How do you grip a helical surface that is mostly polar? That is the problem posed by this site on a DUF4168 domain-containing protein from Flavobacteriales. It has glutamates along one stretch, lysines along another, and a small hydrophobic patch among serines and asparagines. Water already solvates the polar groups well, so a binder has to make up for the hydration it displaces.

The target sequence is: MKNILFLLFLTLPLFAFTQNATKWQQKNSDKISNYVINKMNLNKKDAAFFSKVQLAQIVENANNIKESGASSAEEKKAIYSVGYSNIKAKLNKRFGNKLAQEILKVANEARKQ

The starting design, a 72-residue minibinder, is: DEDDEKIVKEIEELSDEILELVKGKPNGERIAKVIIRSLKKMLEEAGVDDPEALKEILAILKKLYKKVKASQ

Here is the predicted structure of the unmutated complex.
Amino acid sequence: MKNILFLLFLTLPLFAFTQNATKWQQKNSDKISNYVINKMNLNKKDAAFFSKVQLAQIVENANNIKESGASSAEEKKAIYSVGYSNIKAKLNKRFGNKLAQEILKVANEARKQ
Amino acid sequence: DEDDEKIVKEIEELSDEILELVKGKPNGERIAKVIIRSLKKMLEEAGVDDPEALKEILAILKKLYKKVKASQ
């Protein structure tokens, strides 16, 4: 009984925001995804999964920053850190820890391009 | 297993304590609520089958708790 209200509370806002990536969020996500796909030679199925999870995480981070009112670098870093842990867990589950860590490393390289 | 259930219980208790400490503090409360909501979503999606994720969630909560206490 103790977890039912917790689950319901967490699910409602996420559905509303995951469908509304801005043009800039999509462009940034495509840049990272294309770099990762090409460098690691990901097949279509793996590429689609990574792209979907990454875009959803970019959107979620932006929405969390907006909703929270986080304004300082330290406050935003806390939100981004949680987002990184979330995408890492999803990639670990799908690809195993070793491949997931390599994907995350290459995605970080893409952000520096 | 029972160690994973203890970690989940500690996550829930620490989350509640953090939210009580920030209650009525407009900026701190909103940020803590968003972070804890995201961590609880991770908990539900990862479940007890991912002990590394459970430990990471707890570590983040402990760091947030220290930050909230220092701001009192």

All structures and binding outcomes here come from computation, and none from experiment.

At the start, binder helix 2 makes most of the interface. Its R30, I31 and V34 gather around target S68, R37 and S38 hydrogen-bond to target N64, I35 and L39 rest against target V82, and M42 lies across target S85 and N86. From helix 3, E56 pairs with target K88, and K67 with target E74. Every mutation below is in the binder, and each mutant is built on the best design so far and compared with it.

R30P/V34N/K41R is predicted to weaken binding greatly. Binder R30 had hydrogen-bonded to the backbone of target E67, V34 had nestled against target N64, E67 and S68, and K41 had only grazed target E60. The mutant has no reliable pose from which to read new contacts. Proline can disturb a helix and asparagine gives up nonpolar packing, but neither can be singled out.

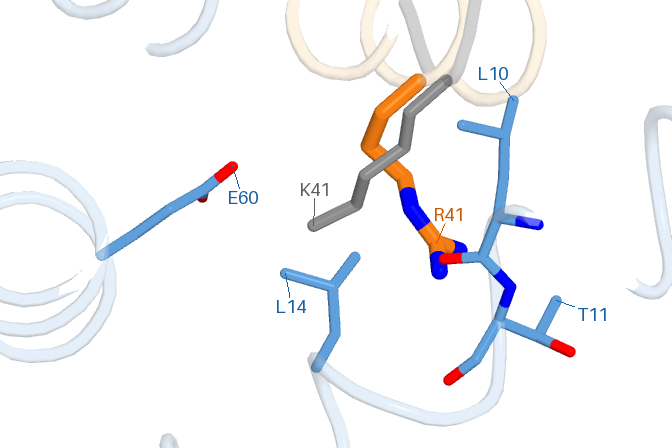
K41R, with the mutant laid onto the earlier design's pose near target L10, T11, L14 and E60, showing the old side chain in gray, the new one in orange and target residues in blue. The close-ups each come from a single predicted structure, whose polar contacts are dashed; only those that persist from model to model count as bonds in the text.

With N27R, the modelled interaction stays about the same. Binder N27 had no stable contact, whereas arginine forms a salt bridge with target E75 and hydrogen bonds to target S71 and the G69 backbone. Desolvating and ordering a long side chain may cost as much as these bonds return. The starting design stays.

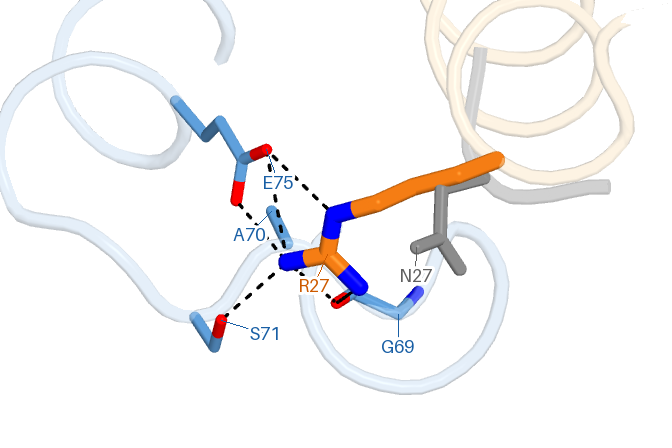
N27R beside target G69, A70, S71 and E75.

E56D outperforms the starting design in silico. The shorter acid on helix 3 keeps the salt bridge to target K88 but gives up its hydrogen bond and packing with target S85, while binder E52 also picks up K88. A less flexible side chain and a better arrangement of acids around that lysine could explain the gain. E56D is carried forward.

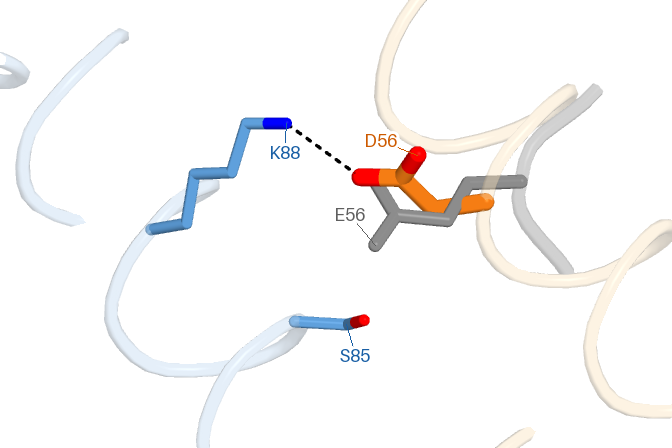
E56D with target S85 and K88.

The modelled interaction gets much weaker with R37W/K41M. Binder R37 had a hydrogen bond to target N64 and a salt bridge to target E67, and K41 sat at the edge of target E60. The mutant cannot be placed with confidence. Replacing both positive charges with hydrophobic groups plausibly suits this acidic stretch poorly.

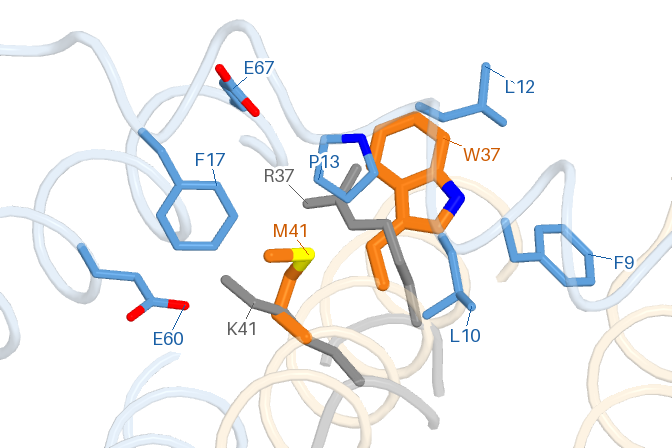
R37W/K41M with target residues including F9, L10, F17, E60 and E67.

R37K leaves predicted binding essentially unchanged and is not kept. Lysine loses the hydrogen bond to target N64, and the salt bridge to target E67 fades to a glancing contact. Arginine's particular bonds therefore seem dispensable, at least when a positive charge remains.

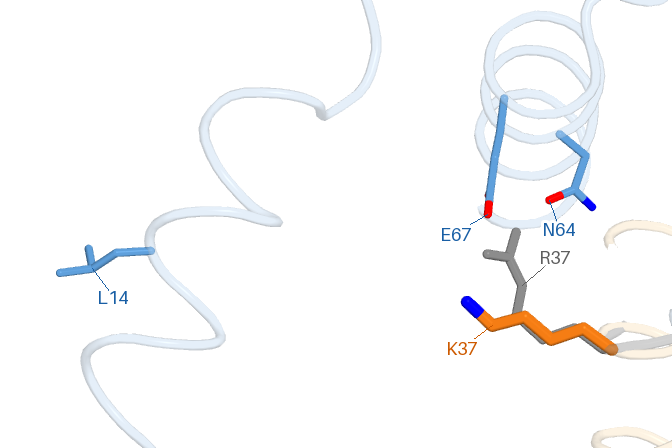
R37K near target L14, N64 and E67.

K41M/E45Y/A53D underperforms by a wide margin in silico. The original residues made only marginal contacts: K41 with target E60, E45 with target N86, K90 and K93, and A53 with target A89. No trustworthy pose emerges, and those light contacts don't explain so large a loss. K41M recurs here, but again in company, so its own effect is unknown.

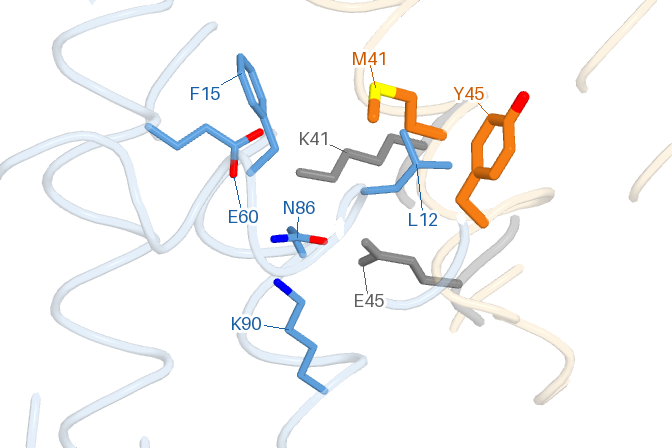
E45Y and K41M with target L12, F15, E60, N86 and K90.

N27R/I60L is predicted to strengthen binding. Binder R27 again reaches target S71 and E75, which asparagine did not. On helix 3, leucine keeps isoleucine's contact with target V82 and extends it to S81, perhaps because it branches farther from the backbone. N27R was neutral earlier, which makes I60L a tempting explanation, but the background has changed and I60L is not tested alone. Both join the best design so far.

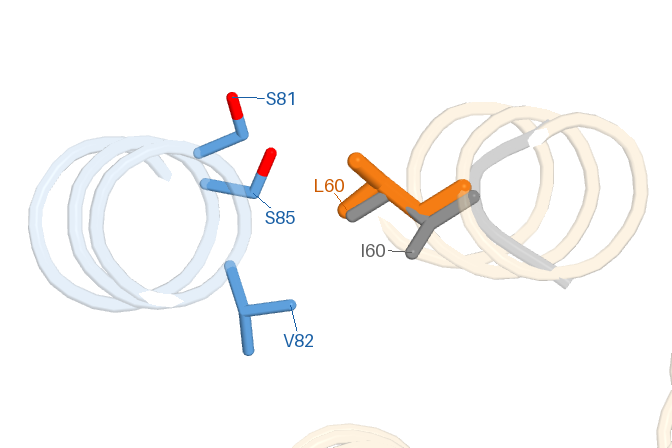
I60L facing target S81, V82 and S85.

With D1S/M42Q/V48P, the modelled interaction gets stronger. Binder loop positions 1 and 48 have no lasting target contact before or after. Q42 keeps methionine's packing against target S85 and N86 and adds hydrogen bonds to S85 and the backbones of V82 and N86. Elsewhere, binder I35 regains its packing with target V82, and binder E45 its backbone hydrogen bond with target K93. An amide of roughly methionine's length suits this polar patch and is the likeliest cause, though the loop changes could act indirectly. All three are carried forward.

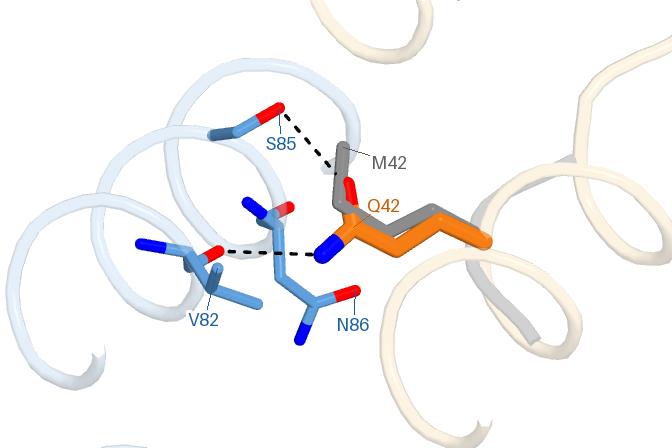
M42Q alongside target V82, S85 and N86.

V34A/L60T is predicted to weaken binding sharply. Where valine covered target N64, E67 and S68, A34 just brushes S68. T60 trades leucine's packing against target S81 and V82 for faint contact with V82 and S85. Binder I31 slips from target S68 to A70, R37 loses target N64, and E52 loses target K88. Shrinking both side chains probably leaves the helices poorly seated.

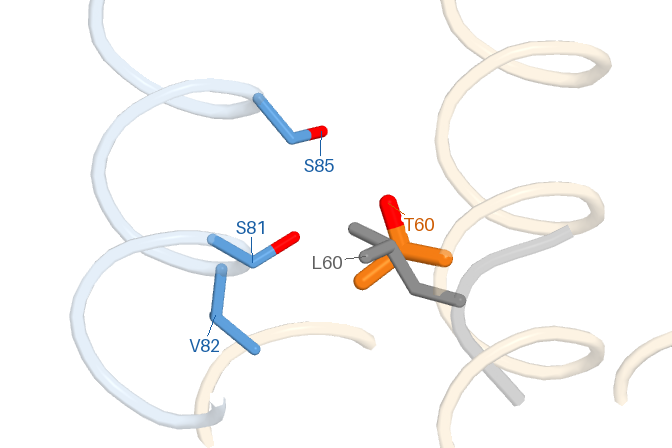
L60T with target S81, V82 and S85.

G28E/V34T/A46S performs on a par with the best design so far in silico and is set aside. Binder position 28 remains out of steady contact, and position 46 swaps a light touch on target K93 for one on A89. T34 loses target E67 but still packs against N64 and S68. Threonine has nearly valine's shape, so shape may matter more here than strict hydrophobicity.

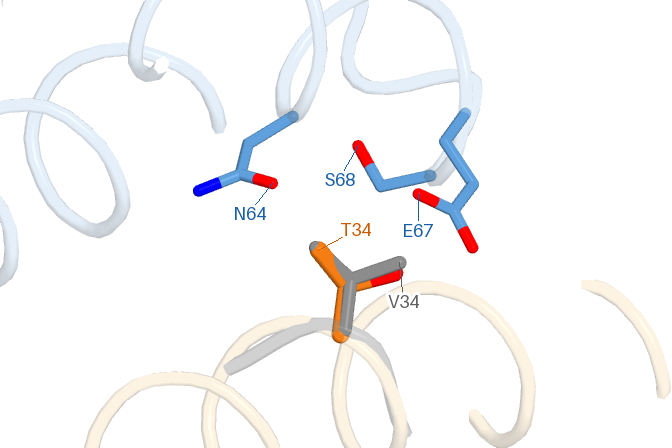
V34T against target N64, E67 and S68.

For R27K/V34Y/L60F, the modelled interaction gets far weaker. Locally the contacts look generous: K27 retains the bonds to target S71 and E75, F60 adds target S85, and Y34 hydrogen-bonds to target E60 while lying against N64, I79 and V82. However, the pose shifts, binder positions 31 and 34 leave target S68, and R37 loses target N64 and E67. The aromatic rings probably don't fit the original arrangement.

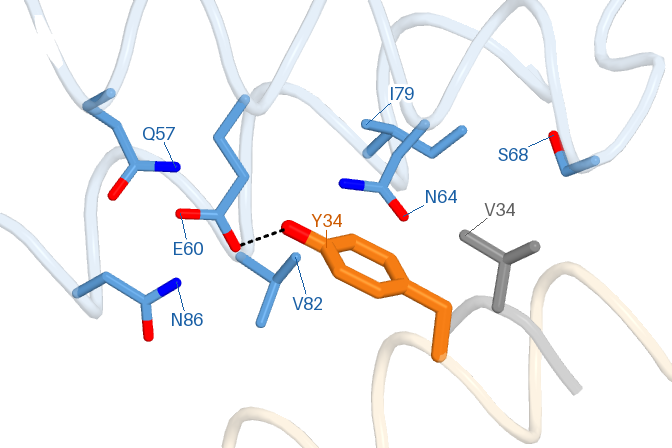
V34Y among target residues including E60, N64, S68, I79 and V82.

L39V/A46V underperforms in silico. Binder L39 packed against target V82, which the shorter valine hardly reaches. Position 46 skims target A89 instead of K93, and binder E45 loses its backbone hydrogen bond with that lysine. Binder I35 gains target A78, but that apparently cannot offset the looser fit.

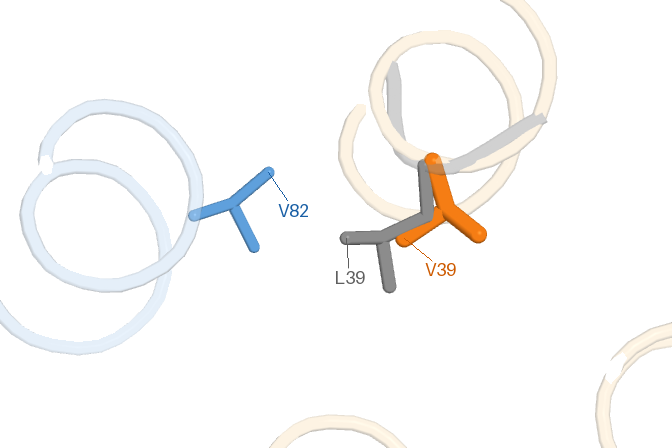
L39V opposite target V82.

R27K alone makes no appreciable difference to predicted binding, so arginine stays. Lysine preserves the hydrogen bond to target S71 and the salt bridge to E75, and adds a hydrogen bond to the target's G69 backbone. This points to the aromatic mutations as the source of the loss in R27K/V34Y/L60F.

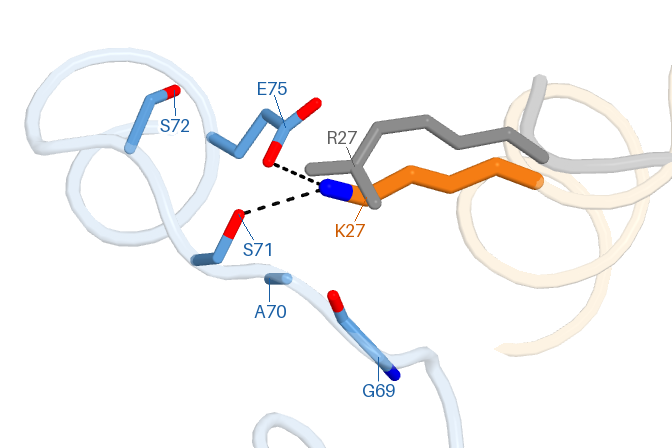
R27K beside target G69, A70, S71, S72 and E75.

R27Y/E52Q/D56Y is predicted to weaken binding. Y27 lets go of target S71 and E75. Q52 keeps a hydrogen bond to target N97 and Y56 leans on target S85, but neither can form the former salt bridge to target K88. Lost charge pairing is a reasonable explanation, although each mutation's share is unknown.

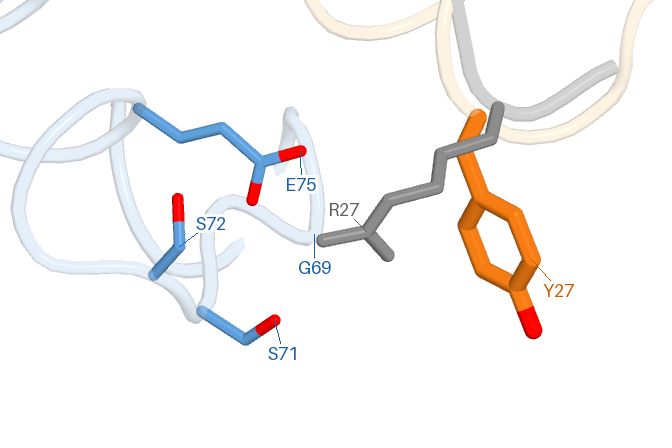
R27Y near target G69, S71, S72 and E75.

The modelled interaction holds about level with Q42N/A46D, which is not adopted. The shorter N42 keeps the hydrogen bond to the target's V82 backbone and the packing with N86, but loses glutamine's other bonds. Binder position 46, previously just touching target K93, now packs against A89 and pairs with K90. Binder S38 switches from target N64 to E60, which binder K41 also engages, while I35 loses target V82. The gains and losses appear to cancel.

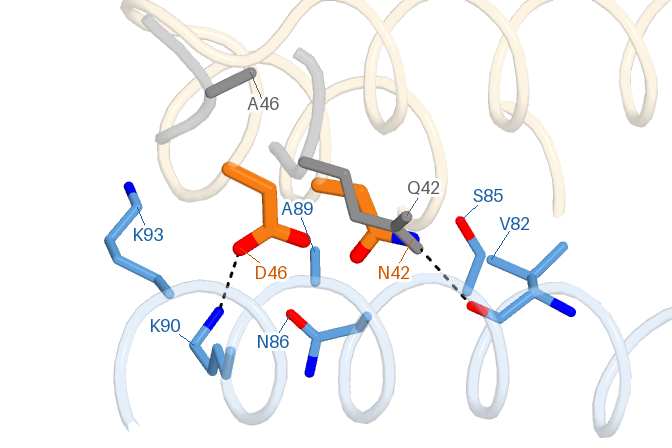
Q42N/A46D with target V82, S85, N86, A89, K90 and K93.

In silico, R30Y/L39I underperforms heavily. Y30 rests on target S68 much as arginine did, but I39 scarcely reaches target V82. Binder Q42 loses its hydrogen bond to the target's N86 backbone, and E45 exchanges its backbone bond with target K93 for a salt bridge to K90. As with valine, a β-branched residue at position 39 seems to fit less well than leucine, though R30Y may contribute too.

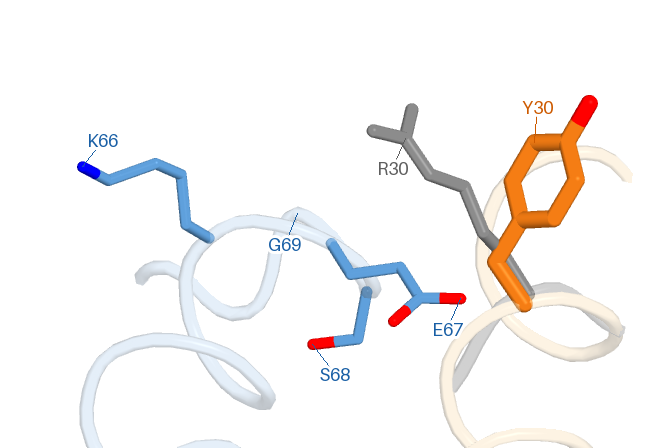
R30Y next to target K66, E67, S68 and G69.

E52D is predicted to leave binding much as it is and is not kept. Aspartate retains the hydrogen bond to target N97 but drops the salt bridge to target K88, possibly at little cost because binder D56 still pairs with that lysine.

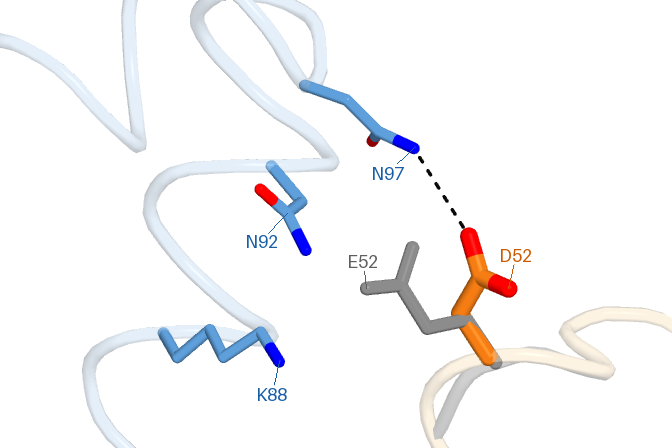
E52D with target K88, N92 and N97.

The best design overall carries D1S/N27R/M42Q/V48P/E56D/I60L. It far outperforms the start in silico, and its interface is predicted with confidence.

Its sequence is: SEDDEKIVKEIEELSDEILELVKGKPRGERIAKVIIRSLKKQLEEAGPDDPEALKDILALLKKLYKKVKASQ

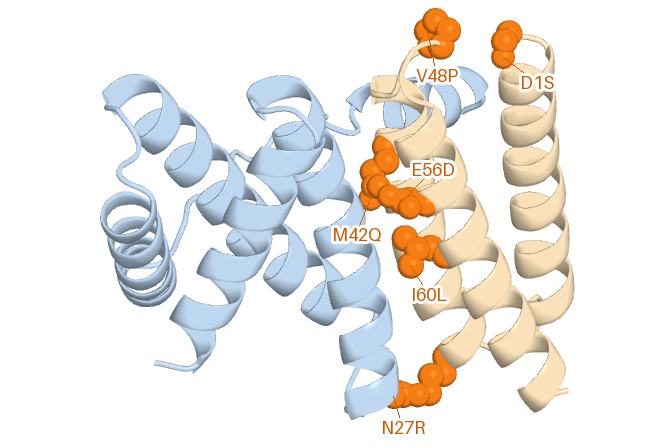
The final complex, with the target in pale blue, the binder in pale orange and the side chains that differ from the start as orange spheres.

For this target, the predictions favor a core of medium-sized aliphatic side chains: binder I31 and V34 against target S68, and I35, L39 and L60 around target V82. Position 34 appears to want valine's shape, with threonine tolerated, and leucine is the best-supported choice at 39 and 60. Beside that core, the favored design has glutamine at 42, hydrogen-bonding to target S85 and the nearby backbone.

Around the edge, the predictions favor complementary charges: arginine or lysine at binder 27 and 37, near target E75 and E67, and aspartate at 56 for target K88, with either acid at 52. They argue against alanine or tyrosine at 34, threonine or phenylalanine at 60, β-branching at 39, proline at 30, and swapping the charged rim for hydrophobic or aromatic groups. Those warnings all come from combined mutations, so they are less certain for any single position.